# Designing a minibinder for a ParE-like toxin domain-containing protein

The target is a bacterial ParE-like toxin domain-containing protein.

Target sequence: MHYTTRRFWKCYDDLPPQVQETADQCYELLKADPSHPSLHFKKIGKKYWSVRAGLDYRALGVEVESGISWFWIGTHAEYDKLIGKL

Starting binder: MSIRKEFEGGERIDKEVEAIFVSELKELISLYRYLYRRGEYKKAKKALETLQVVFILFGLAGENEELYESFQKQIDKLKEEFKSQ

A model of the two together, with the target as the first chain:
Amino acid sequence: MHYTTRRFWKCYDDLPPQVQETADQCYELLKADPSHPSLHFKKIGKKYWSVRAGLDYRALGVEVESGISWFWIGTHAEYDKLIGKL
Amino acid sequence: MSIRKEFEGGERIDKEVEAIFVSELKELISLYRYLYRRGEYKKAKKALETLQVVFILFGLAGENEELYESFQKQIDKLKEEFKSQ
């Protein structure tokens, strides 16, 4: 199962509308075909997960009891700064 | 109504995420302290680096200012301690 925190939607609300649409499409694809190569859905370190939301955006999630809770979405550049030392 | 309503976990999910980060922060602090006391400074440094990254993620994932400030103080003490090594 996939969940979101309130913080995720604060990040989402700051995105340009076209990027919001891309993120919505990413979620539908994640539900329908999590192995789809365009998603790059992968585990990072012990309990974190990431997906691509188009070429320039990434989302981060953390394992919860019944699935993954997505807590952040932002640019590829911000993502690299956050996770470069994991 | 959109994917947003389908996806929102509400306060329960927010609290579960907070608890998971708090648990990991505590584990990393304990690991650092254990390694530091044993004199395993290369490993202690790595634990401290990981702790700092997880702390950044904790701040992005939630809005609990009291917990954030509490861990910040603890982590700052560990960083100051390690400077002598």

All structures and outcomes here are predicted by a model, and none is measured in an experiment.

Trial 1. What happens with tryptophan in place of Phe7, lysine in place of Glu8 and glutamate in place of Ala61 in the binder? Phe7 lies among target residues including Tyr3, Trp9 and Tyr27 and hydrogen-bonds to Thr4 through its backbone. Glu8 touches the target's Trp9, and Ala61 its Phe71. Prediction: The modelled interaction gets weaker. Trp7 keeps the same neighbours, but it and the binder's Gly9 lose their bonds to target Thr4, although Lys8 makes one. The larger ring may disturb this backbone pairing.

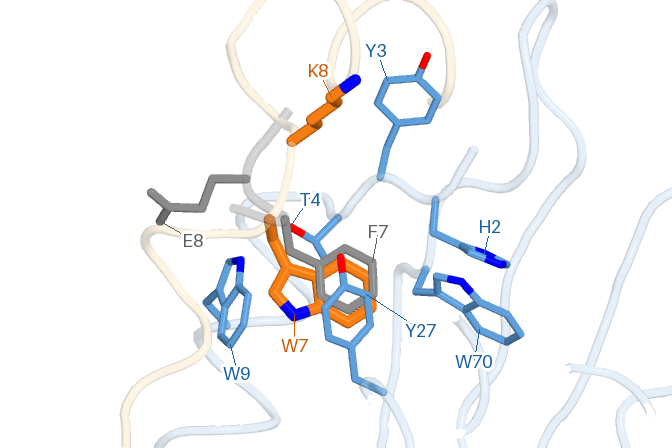
Trp7 and Lys8 replace the binder's Phe7 and Glu8 near target Tyr3, Thr4, Trp9 and Tyr27, with old side chains gray, new ones orange and target residues blue. Only one of the repeated predictions is pictured each time, with dashes for its possible hydrogen bonds; the description keeps to bonds found in a majority of the models.

Trial 2. How does the binder fare with alanine in place of Ile20 and asparagine in place of Glu24, both in its second helix? Ile20 rests on target Val64, while Glu24 packs against and hydrogen-bonds to target Tyr48. Prediction: Predicted binding is about the same, and the starting binder remains the parent sequence. Ala20 only grazes the target, but Asn24 preserves both interactions with Tyr48, suggesting that a neutral amide can serve here.

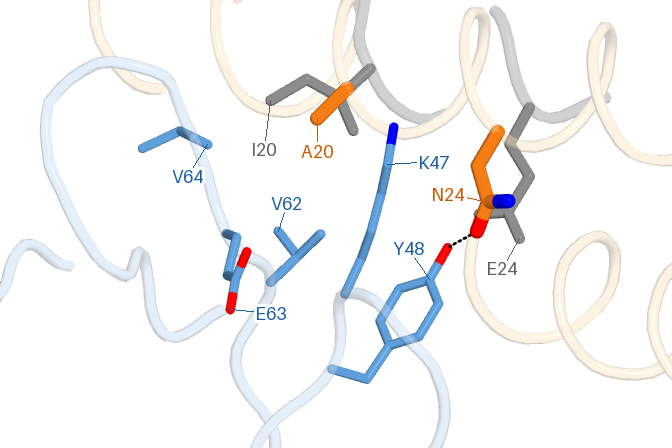
Binder substitutions Ile20 to alanine and Glu24 to asparagine, beside target Lys47, Tyr48 and Val64.

Trial 3. What about valine in place of Arg4 and tryptophan in place of Phe21? The binder's Arg4 lies against target Trp9 and forms a salt bridge with Asp13. Its Phe21 sits on the target's Tyr48, Val62 and Phe71. Prediction: This variant is much less likely to bind, by the model. Val4 cannot form the salt bridge, and Trp21 trades its packing against Tyr48 and Val62 for a hydrogen bond to Tyr48. Either the missing charge or a poorer ring fit could be responsible.

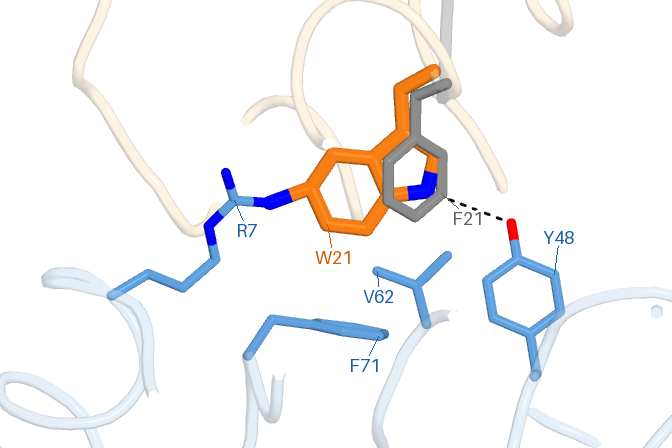
Binder Phe21 changed to tryptophan, with target Tyr48, Val62 and Phe71.

Trial 4. What follows from tryptophan in place of Ile3, serine in place of Phe7 and glutamine in place of Glu16? In the binder's first helix, Ile3 touches target Asp24, Tyr27 and Glu28, and Phe7 occupies the aromatic patch around target Thr4. Binder Glu16 contacts target Val64 and the backbone of Glu65, close to that residue's negative charge. Prediction: The combination is predicted to boost binding and becomes the parent sequence. Trp3 reaches the target's Phe8 and Trp9, still meets Tyr27 and hydrogen-bonds to Asp24. Ser7 keeps the backbone pairing with target Thr4 and bonds to it through its hydroxyl, while Gln16 retains its contacts without the like charge. The small serine may make room for the tryptophan, though the three effects cannot be separated.

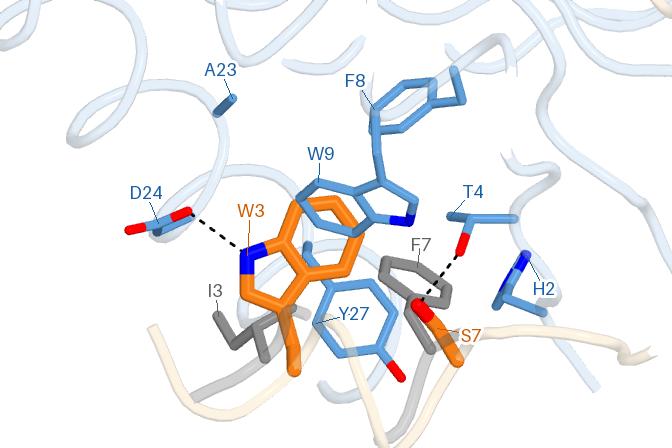
Binder substitutions Ile3 to tryptophan and Phe7 to serine, among target Thr4, Phe8, Trp9, Asp24 and Tyr27.

Trial 5. How does this parent sequence respond to alanine in place of Ile20 and serine in place of Gly62? Binder Ile20 now touches target Lys47 and Val64. Gly62, in a binder loop, hydrogen-bonds through its backbone to target Arg7. Prediction: Predicted binding is stronger, and both substitutions are carried forward. Ser62 keeps that bond, Ala20 makes a backbone bond to target Lys47, and binder Glu27 gains a salt bridge with target Lys46. A smaller side chain may let the helix settle closer, but Ala20 brought no gain in trial 2, so the context or Ser62 probably matters too.

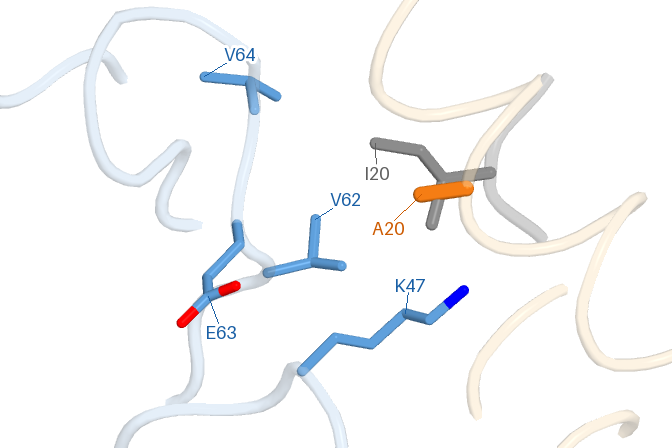
Binder Ile20 changed to alanine, facing target Lys47, Val62, Glu63 and Val64.

Trial 6. What do asparagine in place of Ser7, lysine in place of Glu24 and serine in place of Ala61 do? Binder Ser7 bonds to target Thr4, Glu24 engages target Lys47 and Tyr48, and Ala61 touches target Phe71. Prediction: The modelled interaction gets far weaker. Asn7 still bonds to Thr4 and Ser61 still meets Phe71, but Lys24 finds no lasting partner, and the new links to target Lys46 and Lys47 disappear. Those two lysines plausibly repel the added positive charge.

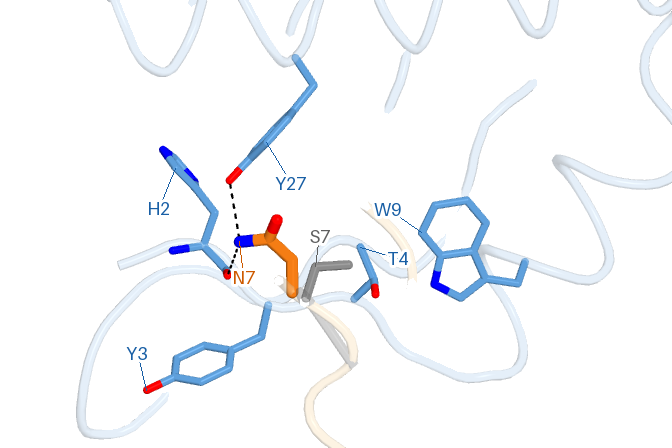
Asparagine replacing binder Ser7, near target His2, Thr4 and Tyr27.

Trial 7. What is the effect of asparagine in place of Glu24, proline in place of Thr50 and methionine in place of Leu57? Binder Glu24 bonds to target Tyr48. In the binder's third helix, Thr50 only brushes target Leu86, and Leu57 rests against target Tyr48 and Ile83. Prediction: The variant is about as likely to bind, by the model, so the parent sequence stays. Asn24 again holds Tyr48, Pro50 remains peripheral, and Met57 additionally reaches target Phe71. The flexible, nonpolar methionine seems a fair stand-in for leucine.

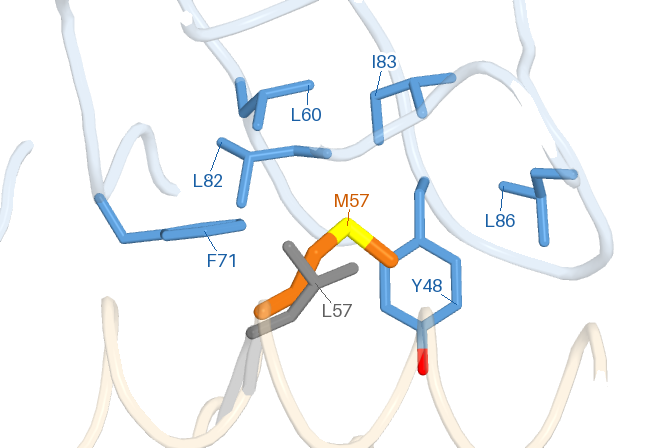
Methionine replacing binder Leu57, beside target Tyr48, Phe71 and Ile83.

Trial 8. And methionine in place of both Leu25 and Leu57? Binder Leu25 has no consistent contact with the target, whereas Leu57 meets its Tyr48 and Ile83. Prediction: Predicted binding is essentially unchanged, and neither substitution is kept. Met25 stays off the interface. Met57 again adds target Phe71, so an extra contact need not bring a benefit.

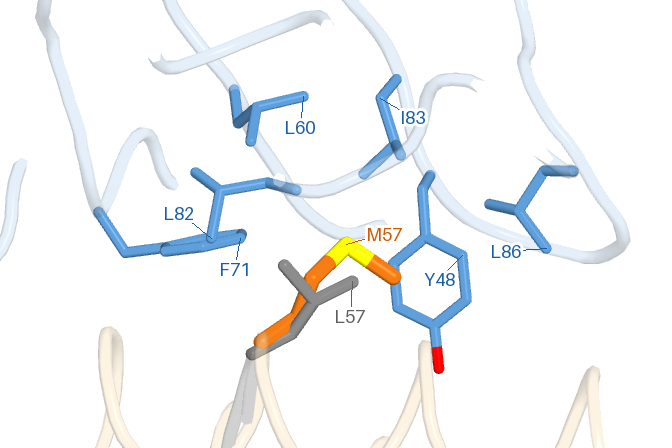
Binder Leu57 changed to methionine, among target Tyr48, Phe71, Leu82 and Ile83.

Trial 9. What happens with leucine in place of Trp3 and tryptophan in place of both Glu8 and Phe21? Binder Trp3 spans the target's Thr4, Phe8, Trp9, Asp24 and Tyr27. Binder Glu8 hardly contacts the target, and Phe21 covers its Tyr48, Val62 and Phe71. Prediction: These substitutions are predicted to diminish binding sharply. Leu3 retains only Trp9 and Tyr27, and Trp8 finds no stable contact. Trp21 keeps its neighbours, but binder Val17 loses target Val62. Leucine probably underfills its site and cannot bond to Asp24, while Trp21 may crowd its own.

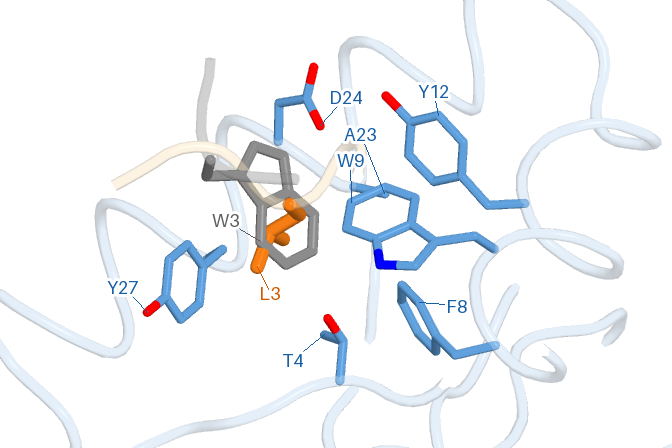
Leucine replacing binder Trp3, near target Phe8, Trp9, Asp24 and Tyr27.

Trial 10. What about leucine in place of Trp3, tryptophan in place of Gly59 and tyrosine in place of Ala61? Binder Trp3 fills the site by target Trp9, the backbone of Gly59 bonds to target Arg7, and Ala61 touches target Phe71. Prediction: Predicted binding is much weaker. Leu3 meets only target Asp24 and Tyr27, and Trp59 loses the Arg7 bond. Tyr61 adds target Thr5, but binder Phe21 slips off target Val62. Bulk on the third helix may compound the loss of the Trp3 ring.

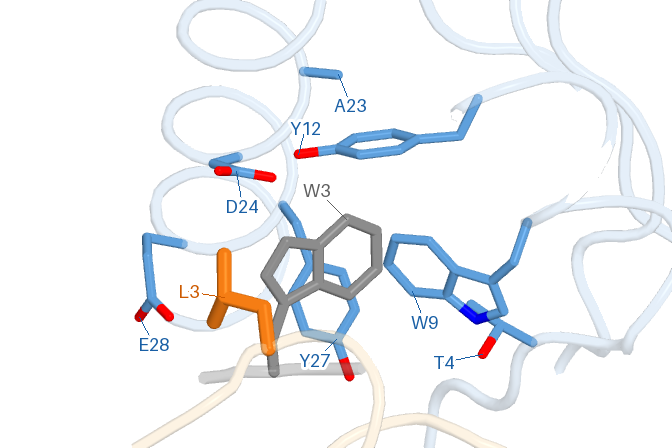
Binder Trp3 changed to leucine, with target Trp9, Asp24, Tyr27 and Glu28.

Trial 11. How do methionine in place of Leu57 and aspartate in place of Glu63 compare? Binder Leu57 touches target Tyr48 and Ile83, while Glu63, in a loop, forms a salt bridge with target Arg6 and leans on Arg7. Prediction: The modelled interaction holds steady, and the parent sequence is retained. Met57 behaves as before, and Asp63 pairs with both arginines. Either acid appears to suit this positive patch.

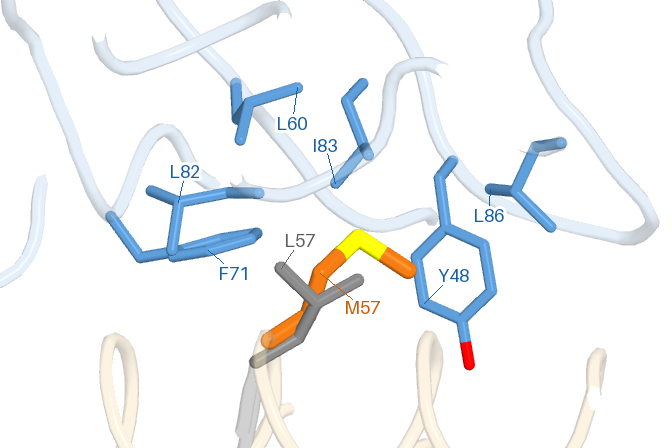
Methionine in place of binder Leu57, facing target Tyr48, Phe71 and Ile83.

Trial 12. What comes of leucine in place of Phe21, glutamine in place of Glu24 and serine in place of Ala61? Binder Phe21 bridges target Tyr48, Val62 and Phe71, with Glu24 on target Lys47 and Tyr48, and Ala61 on Phe71. Prediction: By the model, the binder becomes far less likely to bind. Leu21 touches only Tyr48, Gln24 keeps its hydrogen bond but not its packing, and Ser61 stays on Phe71. Since a neutral amide was tolerated at position 24, the lost aromatic ring is a likely cause, though Ser61 may contribute.

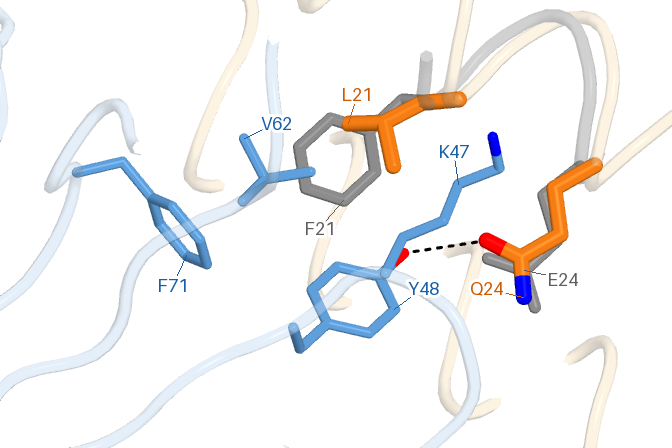
Binder substitutions Phe21 to leucine and Glu24 to glutamine, by target Lys47, Tyr48, Val62 and Phe71.

Trial 13. What about proline in place of Ala20 and alanine in place of Ser62? These binder residues make backbone hydrogen bonds to target Lys47 and Arg7, respectively. Prediction: The pair is predicted to diminish binding. Both bonds survive and Pro20 adds target Val62, yet binder Ile13 and Gln16 come away from target Val64. Proline lacks the backbone hydrogen that holds a helix together, so it may distort this stretch.

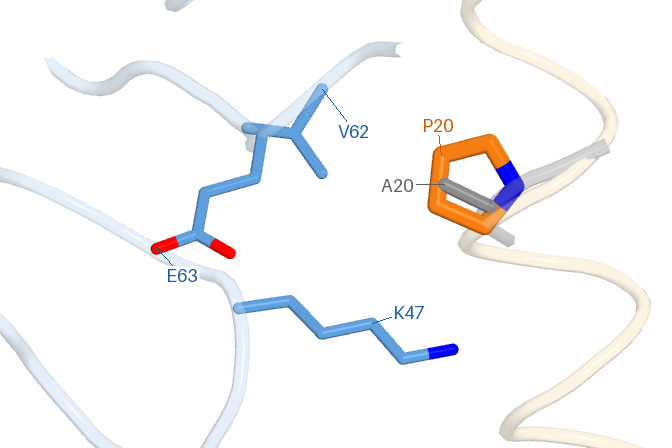
Proline replacing binder Ala20, next to target Lys47, Val62 and Glu63.

Trial 14. What results from proline in place of Trp3, alanine in place of Ser7 and methionine in place of Leu60? Binder Trp3 and Ser7 hold the region around target Thr4, and Leu60 lies on target Phe71, Trp72 and Leu82. Prediction: Predicted binding is weaker. Pro3 has no persistent contact, Ala7 barely reaches Thr4, and Met60 loses Phe71. Binder Gly9 also releases Thr4, suggesting that the first helix has lost its anchor.

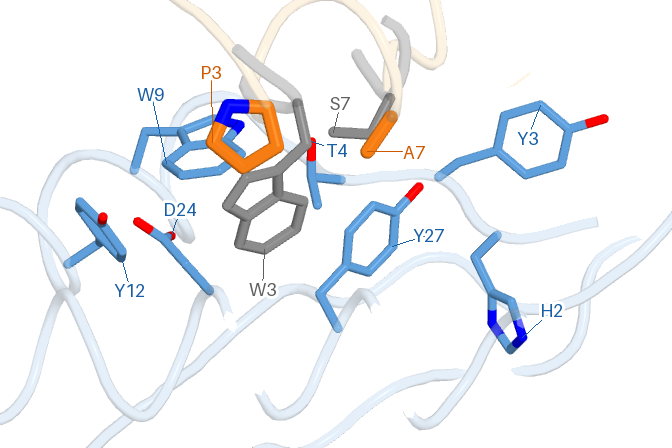
Binder substitutions Trp3 to proline and Ser7 to alanine, near target Thr4, Trp9, Asp24 and Tyr27.

Trial 15. How does the binder do with glutamine in place of Arg4, tyrosine in place of Glu24 and asparagine in place of Thr50? Its Arg4 pairs with target Asp13, Glu24 bonds to target Tyr48, and Thr50 skims target Leu86. Prediction: The modelled interaction gets much weaker. Gln4 loses the salt bridge, Tyr24 lies against target Lys46 and Tyr48 without the hydrogen bond, and Asn50 stays marginal. Either lost polar link could account for the drop.

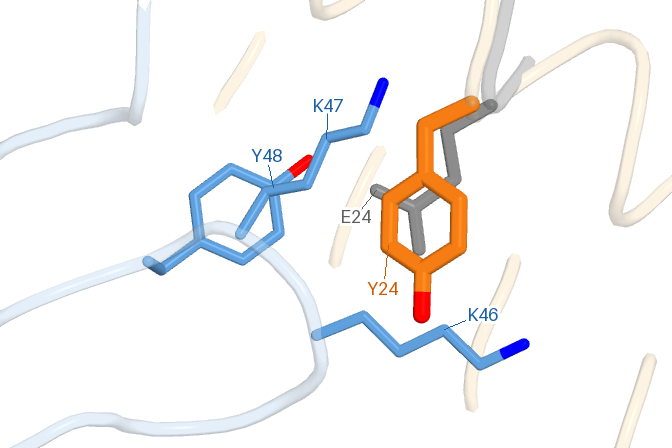
Tyrosine replacing binder Glu24, alongside target Lys46, Lys47 and Tyr48.

Trial 16. What about alanine in place of Ser7, arginine in place of Glu8 and aspartate in place of Glu63? Binder Ser7 bonds to target Thr4 through both backbone and hydroxyl, Glu8 just grazes the target, and Glu63 pairs with target Arg6. Prediction: Predicted binding stays level, and the parent sequence stands. Ala7 keeps the backbone pairing, Arg8 remains peripheral, and Asp63 engages target Arg6 and Arg7. The hydroxyl seems dispensable, which points to Pro3 or Met60 as the trouble in trial 14.

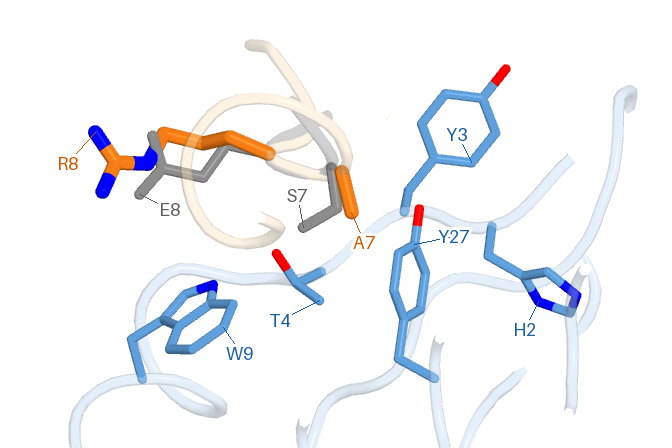
Binder substitutions Ser7 to alanine and Glu8 to arginine, beside target Tyr3, Thr4 and Tyr27.

Trial 17. What happens with lysine in place of Gln16, tryptophan in place of Ala20 and tyrosine in place of Thr50? Binder Gln16 contacts target Val64 and the backbone of Glu65, Ala20 bonds to target Lys47, and Thr50 is at the rim near target Leu86. Prediction: The variant is far less likely to bind, by the model. Lys16 loses its contacts, and Trp20 touches Val64 but gives up the Lys47 bond. Tyr50 reaches the backbone of target Lys46, whose salt bridge with binder Glu27 disappears. The large rings may push the second helix out of position.

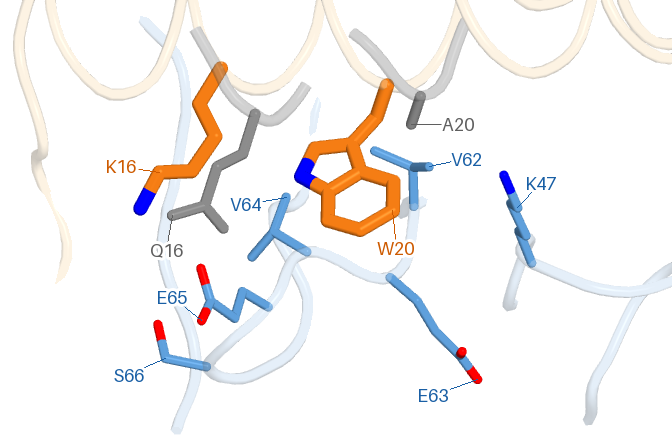
Binder substitutions Gln16 to lysine and Ala20 to tryptophan, with target Lys47, Val64 and Glu65.

Trial 18. What do histidine in place of Arg12, lysine in place of Phe21 and glutamate in place of Leu57 do? Binder Arg12 scarcely touches target Tyr3. Phe21 and Leu57 together cover the target's Tyr48, Val62, Phe71 and Ile83. Prediction: Predicted binding is far weaker, and the model cannot place the binder reliably, so no new contacts can be described. Charged side chains would be costly to bury on this largely nonpolar surface, which is the likely explanation.

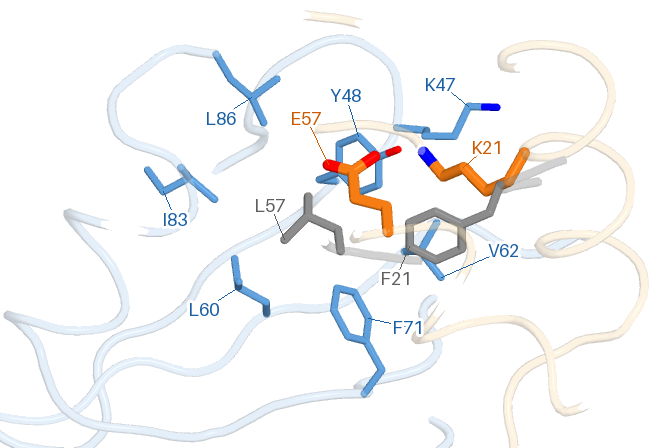
Lysine and glutamate replacing binder Phe21 and Leu57, laid onto the earlier design's pose near target Tyr48, Val62, Phe71 and Ile83.

The best design overall is the one from trial 5, carrying Trp3, Ser7, Gln16, Ala20 and Ser62. Its predicted binding is much stronger than the starting binder's, and its interface is modelled with confidence.

Final binder: MSWRKESEGGERIDKQVEAAFVSELKELISLYRYLYRRGEYKKAKKALETLQVVFILFGLASENEELYESFQKQIDKLKEEFKSQ

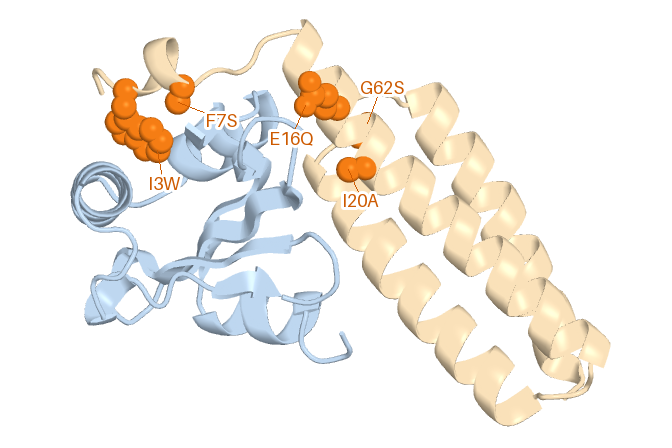
The whole final complex, with the target pale blue, the binder pale orange and side chains that differ from the start as orange spheres.

What does this target want from a binder? The predictions favor covering two patches. At the target's Phe8, Trp9, Asp24 and Tyr27, they favor tryptophan at binder position 3, paired with a small serine or alanine at 7 that keeps the backbone bonded to target Thr4. Across the target's Tyr48, Val62, Phe71 and Ile83, they favor phenylalanine at binder position 21, leucine or methionine at 57, and keeping Leu60 and the small Gly59 and Ala61.

Around these patches, the predictions favor binder Arg4 opposite target Asp13, a neutral Gln16 by target Glu65, a small Ala20 by target Lys47, glutamate or asparagine at 24 to bond with target Tyr48, Glu27 opposite target Lys46, and an acid at 63 for target Arg6 and Arg7. They argue against charges at binder positions 21 and 57, lysine at 16 or 24, proline or bulk at 20, and losing the ring at 3 or resizing it at 21. Because every trial combines substitutions, these preferences are inferences from the overall pattern.